# Reading an antibody interface on a nucleotidyltransferase domain

The target, from a bacterial nucleotidyltransferase domain-containing protein: MVKTKTEIRSIIEDSIRYLRNKISISSAYLFGSYASGTAGAWSDIDLAVFSRDADKMKIEDKAKLASELRLRCHTEVELHIFPQRALKEARTTNFYGYILKTGKKVF

The starting antibody Fv: VH: QVQLVQSGAEVKKPGASVKVSCKASGYTFTSNLFHWVRQAPGQGLEWMGEIDFEIGITNYNEKFKSRVTMTRDTSTSTVYMELSSLRSEDTAVYYCARSYIFNVMALWGQGTTVTVSS VL: DIQMTQSPSSLSASVGDRVTITCRASQGVDFFTAWYQQKPGKAPKLLIYSDDRRFTGVPSRFSGSGSGTDFTFTISSLQPEDIATYYCQQEQNNVPTFGQGTKLEIK

Predicted complex (target, then binder):
């Protein structure tokens, strides 16, 4: 079932509260189908987090944090952890540009 | 304890500029996004713009874009708002505010009164 | 740009009354709304965010609701200390806008 606006806000807030105890958060964006209003019953909640800590994290550390977040939220949150510098590297043709153009800043 | 402390009241002549400071102290649950909001006497709240404290990127209300500059000093935990070419209708209380989540303004400074008079 | 229109612009009520203030967005809302209280001579104070969530420390008599273009702020039992002007706030693409305010007085 498509999550309501209120459910999405609660999930995002809980995600941010949890994540900020684990990594620095410079900013965060909701993007993808829930940001564009095209979410279906099977859509993930796409959350991009820009962090000073991203370059220090191993792939397995990022995967572990994403799994812990899904367990905490009891839902399919798709966590994307990017370096803070990516905010300056955004272009209309790259993934960072897509997130910044189409997403909604939530933190 | 988290606080935003703003600089003191200012009296300016038309055509001058004013620069208001907002110093953040304490640990906070808020994001790095600071807003400036003004309120003319007897009027409502008017958003002027925002600055990301960490990376310095700004977003201004189109109404003020040609006259407003927002900056920050990371070494002193201070954000600034400068408004140029002042007019009498710029007489207002200027607030800084800091976002929590979803860019809502959870923490507010005490306000800075700017009076523009001939 | 989304304009936020509050109704009523002012109202007078007795202690213990249920008070309702509405805010209408000029177009459909994919974003969150917030409600602020401003007492005379003081900075605004966040009461409700994410449409219906009370901020930390806000008494349970304050609530928010709504969807689409119509949002409601309610004080279930008015208290003397609730004399203030109340503002709704809406964001679109990280550009917040405020309603014009509702001045609440106690009879």
């Amino acid at each position: 079932m498509v999550k309501t606006k209120t459910e999405i806000r609660s999930i995002i807030e809980d995600s941010i509260r949890y994540l900020r105890n684990k990594i620095s958060i410079s900013s965060a964006y909701l993007f993808g189908s829930y940001a564009s209003g095209t979410a279906g019953a099977w859509s993930d909640i796409d959350l991009a987090v820009f962090s000073r800590d991203a370059d220090k994290m191993k792939i397995e550390d990022k995967a572990k944090l994403a799994s812990e977040l899904r367990l905490r939220c009891h839902t399919e949150v798709e966590l994307h952890i990017f370096p803070q510098r990516a905010l300056k590297e955004a272009r209309t043709t790259n993934f960072y540009g897509y997130i910044l153009k189409t997403g909604k800043k939530v933190f | 304890q988290v606080q935003l402390v703003q600089s003191g009241a200012e009296v300016k002549k038309p055509g001058a500029s004013v620069k208001v400071s907002c110093k953040a102290s304490g640990y906070t649950f808020t994001s790095n996004l600071f807003h400036w909001v003004r309120q003319a006497p007897g009027q409502g709240l008017e958003w002027m713009g925002e600055i990301d404290f960490e990376i310095g990127i700004t977003n201004y209300n189109e109404k003020f874009k040609s006259r407003v500059t927002m900056t920050r000093d990371t070494s002193t935990s201070t954000v600034y708002m400068e408004l140029s070419s002042l007019r009498s209708e710029d007489t207002a209380v200027y607030y800084c505010a800091r976002s929590y989540i979803f860019n809502v303004m959870a923490l507010w400074g005490q306000g800075t009164t700017v009076t523009v008079s001939s | 740009d989304i304009q936020m229109t509050q109704s009523p612009s002012s109202l007078s009520a007795s202690v213990g009354d249920r008070v309702t203030i509405t805010c209408r967005a000029s177009q459909g809302v994919d974003f969150f709304t917030a409600w602020y209280q401003q007492k005379p001579g003081k900075a605004p104070k966040l009461l409700i965010y994410s449409d219906d969530r009370r901020f930390t420390g806000v008494p349970s008599r304050f609530s928010g609701s709504g969807s689409g273009t119509d949002f409601t702020f309610t004080i279930s039992s008015l208290q003397p200390e609730d004399i203030a002007t109340y503002y709704c706030q809406q964001e679109q693409n990280n550009v917040p806008t405020f309603g014009q305010g509702t001045k609440l007085e106690i009879k």

The site spans a helical stretch from K5 to R20, strands carrying S26 and K104 to F107, and a helical patch at Q84, L87 and K88. Binder residues carry the prefix VH or VL, numbered sequentially along each chain, and unprefixed residues belong to the target.

Every structure and outcome here comes from computation, not experiment. Each trial mutates the incumbent, the best design so far, and is compared with it.

## The light-chain loops

Problem 1. What does VL F32R, in CDR-L1, do to binding?

Solution. Predicted affinity is about the same. The phenylalanine rests against K5 and R9, whereas arginine hydrogen-bonds to the K105 backbone. VL D30 gains a salt bridge to K5 while VL F31 loses its bond there, so gains and losses may cancel.

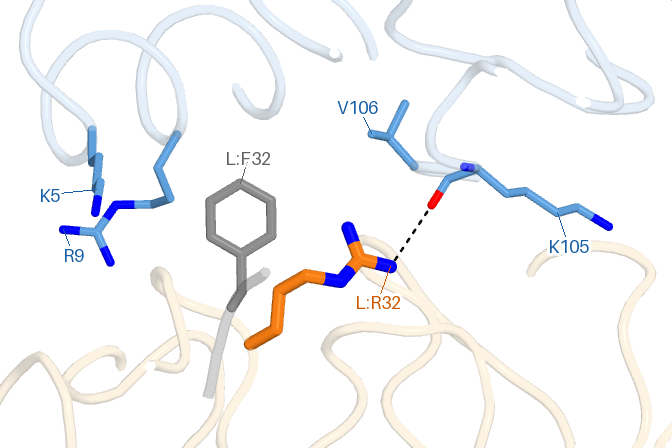
VL F32R near K5, R9 and K105, with the old side chain gray, the new one orange and target residues blue. Dashes in these pictures mark polar contacts in a single prediction; the text counts only contacts that most of the models share.

Problem 2. How does VL D52S, in CDR-L2, fare?

Solution. Binding is predicted to hold steady. Serine gives up the salt bridge to R9 and finds no lasting replacement. Perhaps water competes well for this charge pair, leaving it worth little.

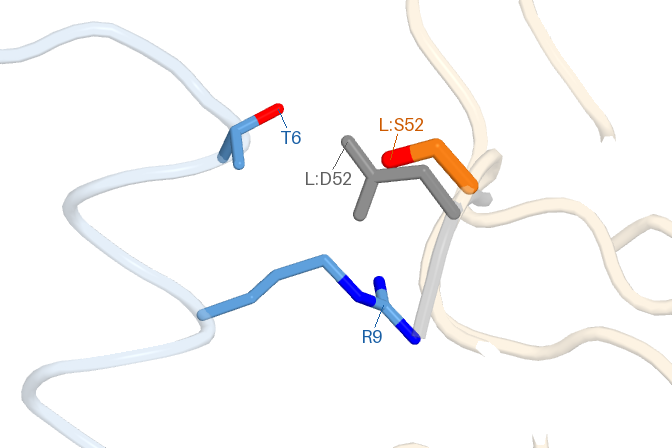
VL D52S with T6 and R9.

Problem 3. What follows from adding a hydroxyl with VL F32Y?

Solution. This is predicted to improve binding, and it becomes the incumbent. The immediate contacts do not explain why: packing on K5 and R9 dwindles to a graze of R9. In later models, however, the tyrosine packs on both and hydrogen-bonds to their backbone, a possible source of the gain.

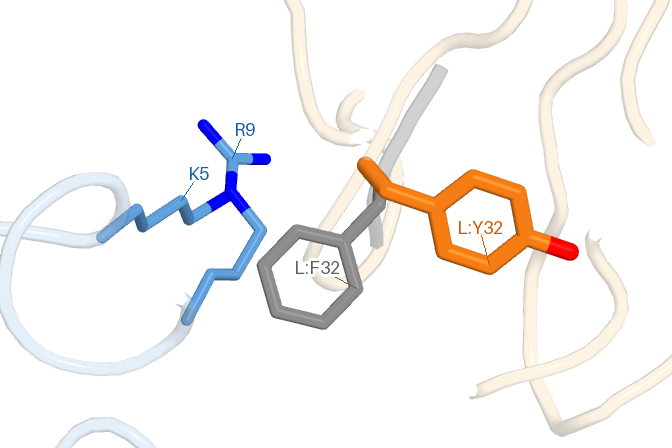
VL F32Y beside K5 and R9.

## Across the heavy and light chains

Problem 4. Does VH I57L, a change of branching in CDR-H2, matter?

Solution. Predicted affinity hardly moves. Leucine only brushes L87, where isoleucine packs, but VH I55 picks up K88, which may compensate.

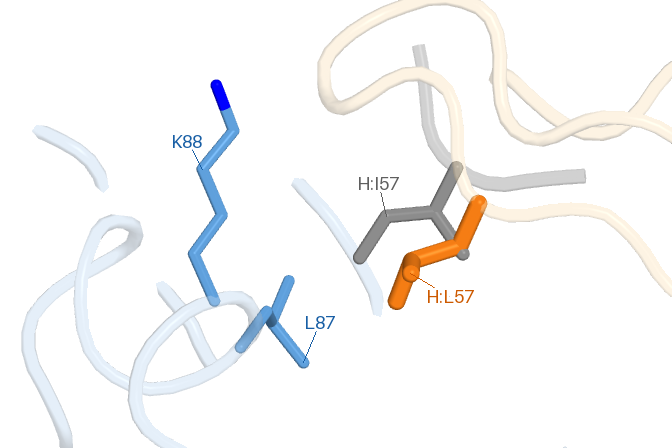
VH I57L near L87 and K88.

Problem 5. What about VH T28S + VL Y32H + VL Y49W?

Solution. Predicted affinity decreases sharply, and no reliable pose emerges. In the incumbent, VH T28 makes a backbone hydrogen bond to R20, VL Y32 grazes R9, and the framework residue VL Y49 both packs on and hydrogen-bonds to E13. With all three changed, none can be singled out.

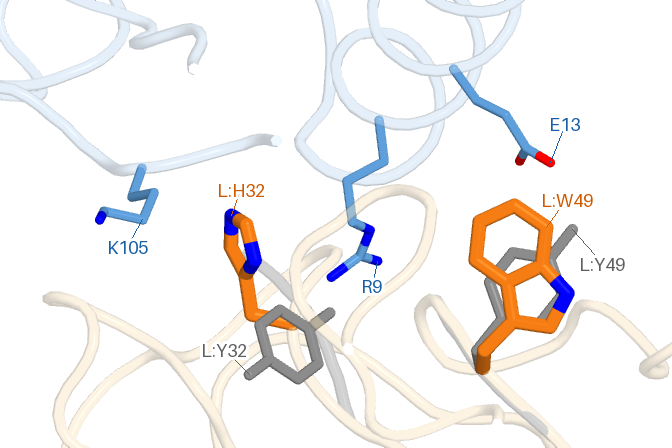
VL Y32H + VL Y49W laid onto the earlier design's pose, with R9, E13 and K105.

Problem 6. How does VH L33I + VH Y100K + VL F31W compare?

Solution. The combination is predicted to impair binding severely, and the model cannot place the antibody with confidence. Beforehand, VH L33 lies against K105, VH Y100 hydrogen-bonds to R17, and VL F31 packs on L30 and K104. Lysine might be repelled by R17, or tryptophan might be too bulky, but neither is tested alone.

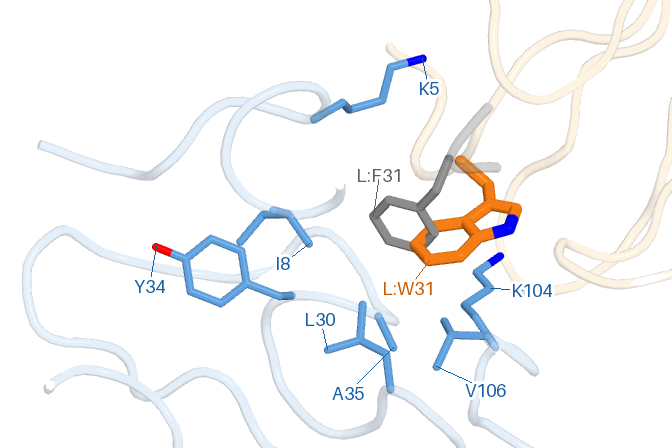
VL F31W among K5, I8, L30, K104 and V106.

Problem 7. What happens when VH I55H puts a polar ring into CDR-H2?

Solution. Predicted affinity decreases. Isoleucine packs on Q84 and L87 and makes a backbone hydrogen bond to K88, while histidine keeps only the L87 contact. A flat, polar ring seems to fit this patch less well than a branched hydrocarbon.

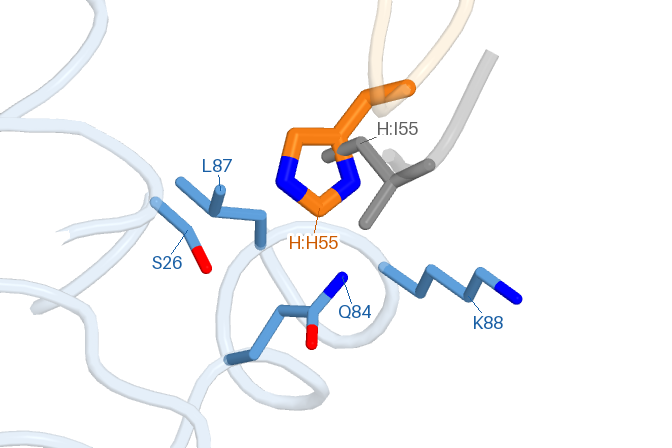
VH I55H with Q84, L87 and K88.

## The heavy-chain loops

Problem 8. Does adding a charge to CDR-H1 with VH F29D make a difference?

Solution. No clear change in binding is predicted. Both residues hydrogen-bond to R20 through the backbone, which any side chain could support, and the aspartate forms no salt bridge.

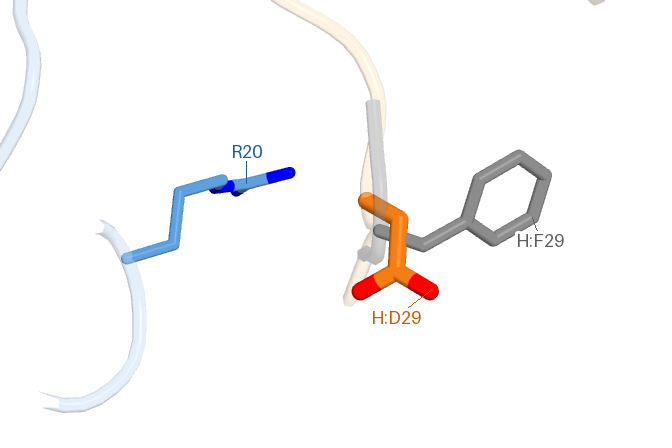
VH F29D next to R20.

Problem 9. What does removing a hydroxyl from CDR-H3 with VH Y100F do?

Solution. Predicted affinity stays level. The hydrogen bond to R17 disappears, and phenylalanine makes no steady contact. That bond may be worth little, or new packing by VH F102 on E13 and VH I55 on K88 may offset it.

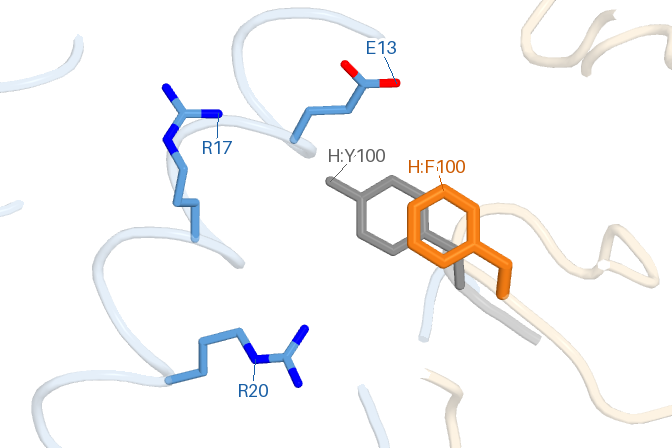
VH Y100F with E13, R17 and R20.

Problem 10. And adding a hydroxyl to the same loop, with VH F102Y?

Solution. Here predicted affinity decreases steeply. Phenylalanine packs against R9, I12 and V106, and its backbone hydrogen-bonds to that of V106. Tyrosine retains everything except the I12 contact. The likely problem is a hydroxyl pushed into a snug, largely nonpolar pocket, where it sheds water without gaining a partner.

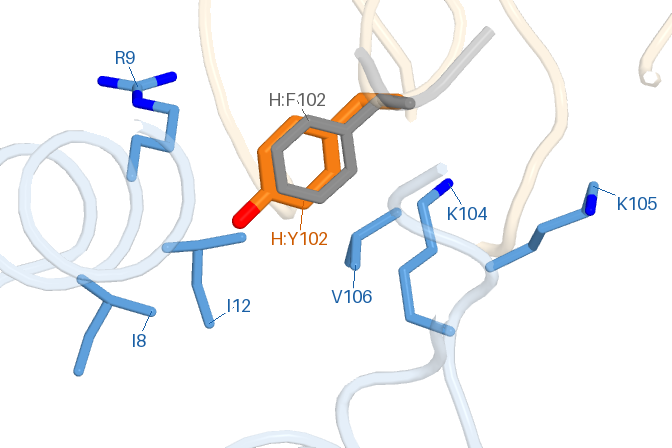
VH F102Y among I8, R9, I12 and V106.

Problem 11. What does the same substitution do in CDR-H1, as VH F29Y?

Solution. It leaves predicted binding essentially unchanged. The backbone bond to R20 persists, just as with aspartate, suggesting that the target is fairly indifferent to this side chain.

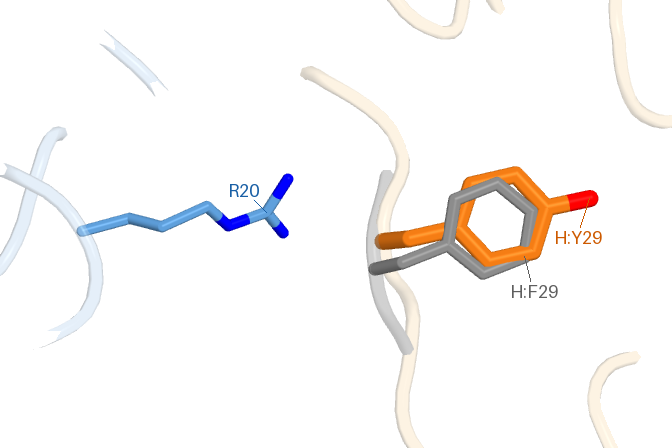
VH F29Y beside R20.

Problem 12. What comes of VH T30F + VH L33D + VH I55V?

Solution. Predicted affinity increases, and this variant takes over as the incumbent. VH D33 keeps the packing on K105 and adds a salt bridge. VH V55 preserves the isoleucine's contacts and also packs on K88. VH F30 only skims F107, where threonine skimmed both F107 and R20. The new charge pair is a plausible contributor, but the credit belongs to the set.

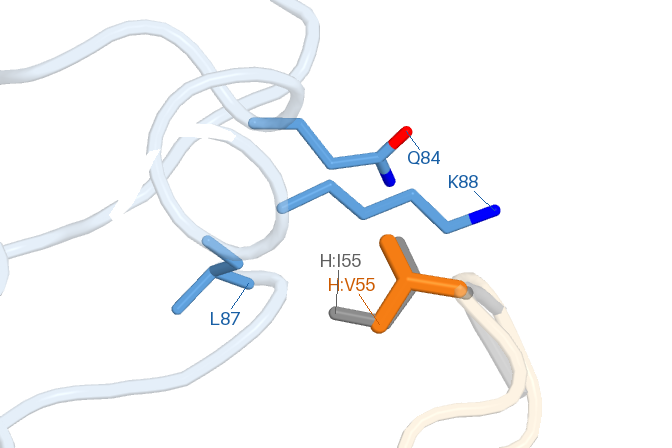
VH I55V against Q84, L87 and K88.

## The heavy-chain loops and their light-chain neighbors

Problem 13. Where does VH F30K + VH I101A + VL Y49F leave the design?

Solution. It is predicted to impair binding greatly. Isoleucine at VH 101 covers I12, E13 and I16, while alanine just grazes V106. VL F49 loses the hydrogen bond and most of the packing on E13, and VH K30 loses the faint touch on F107. VH Y100 also lets go of E13. A weakened hold on this helix is a reasonable explanation, though no mutation is isolated.

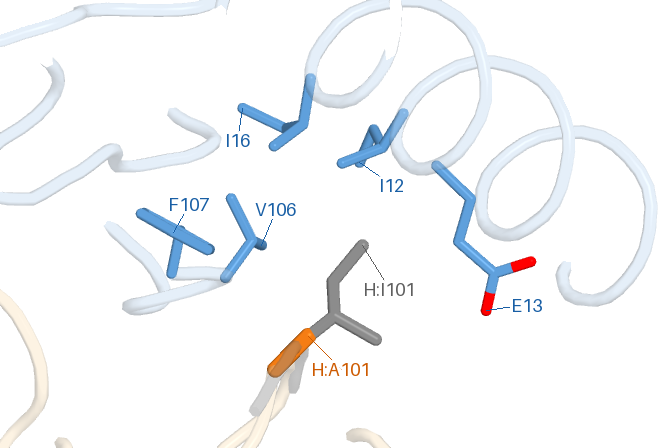
VH I101A with I12, E13, I16 and V106.

Problem 14. What is the effect of removing a charge from CDR-H2 with VH D52N?

Solution. The mutation is predicted to improve binding and is carried forward. The aspartate pairs with K105 in the starting design, but by now it only brushes S26 and S27. Asparagine hydrogen-bonds to the S26 backbone. Its amide can donate a hydrogen bond where a carboxylate cannot, and it may also ease repulsion from nearby binder acids.

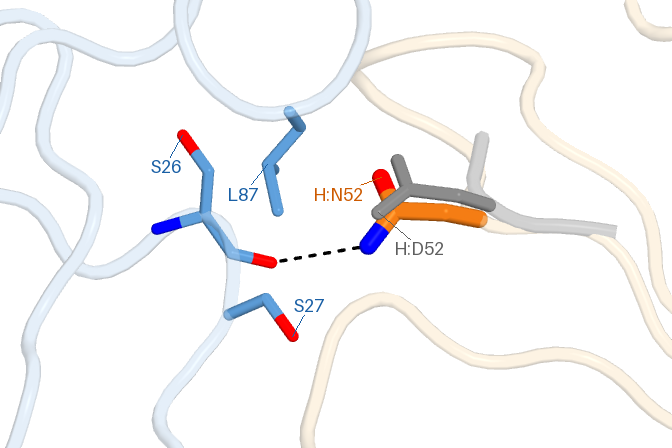
VH D52N with S26, S27 and L87.

Problem 15. How does VH N52E + VH Y100N + VL Y32L perform?

Solution. A large decrease in affinity is predicted, with no dependable pose. The replaced residues all make hydrogen bonds: VH N52 to S26, VH Y100 to E13 and R17, and VL Y32 to the K5 and R9 backbone. Losing several together may be too much, but their shares are unknown.

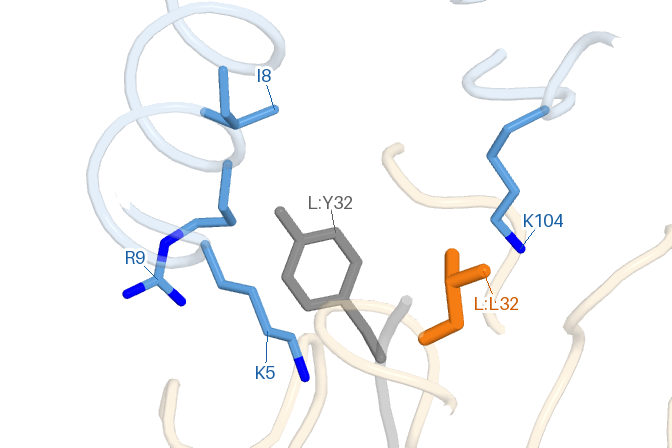
VL Y32L laid onto the earlier design's pose, with K5, I8, R9 and K104.

Problem 16. What does VL Y49K do in the framework?

Solution. Predicted affinity is comparable, so the incumbent stays. Lysine trades the tyrosine's hydrogen bond and packing on E13 for a salt bridge. It also sits near the like-charged R17, and VH Y100 loses its bond to E13, so the effects plausibly balance.

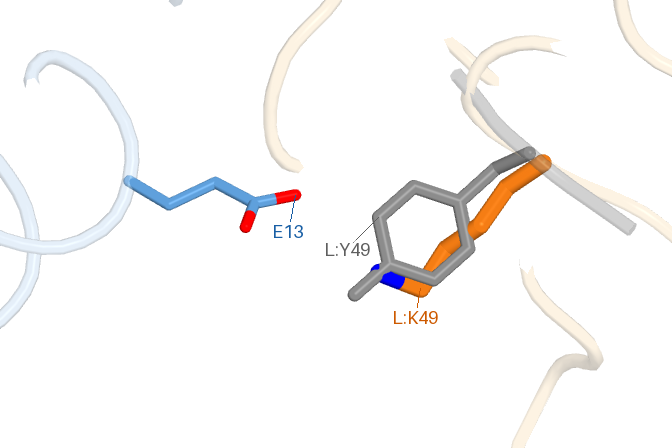
VL Y49K facing E13.

## The whole interface

The best design comes from trial 14 and carries VH T30F + VH L33D + VH D52N + VH I55V + VL F32Y. Its predicted binding is far better than the start's, with a confidently modelled interface.

Its sequence: VH: QVQLVQSGAEVKKPGASVKVSCKASGYTFFSNDFHWVRQAPGQGLEWMGEINFEVGITNYNEKFKSRVTMTRDTSTSTVYMELSSLRSEDTAVYYCARSYIFNVMALWGQGTTVTVSS VL: DIQMTQSPSSLSASVGDRVTITCRASQGVDFYTAWYQQKPGKAPKLLIYSDDRRFTGVPSRFSGSGSGTDFTFTISSLQPEDIATYYCQQEQNNVPTFGQGTKLEIK

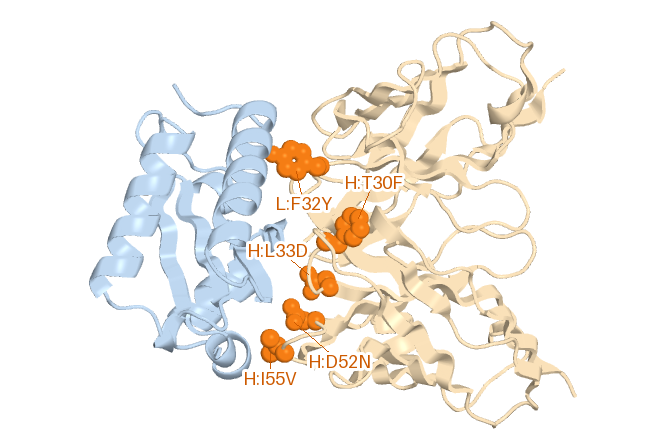
The final complex, with the target pale blue, the binder pale orange and the mutated side chains as orange spheres.

What does this target want? The predictions favor nonpolar contacts surrounded by well-placed polar ones. Phenylalanine at VH 102 fills the space between R9, I12 and V106, with VH I101 alongside it on the helix. A branched aliphatic residue at VH 55 suits Q84, L87 and K88.

Among polar groups, the predictions favor tyrosine at VL 32 and asparagine at VH 52, both able to bond to target backbone. Aspartate at VH 33 complements K105, although it is only tested in combination. E13 accepts either tyrosine or lysine at VL 49. VH 29 is tolerant, and neither the VL D52 salt bridge nor the VH Y100 hydroxyl appears essential alone.

The clearest things to avoid are tyrosine at VH 102 and histidine at VH 55. More tentatively, avoid giving up several contacts along the K5 to R20 stretch at once.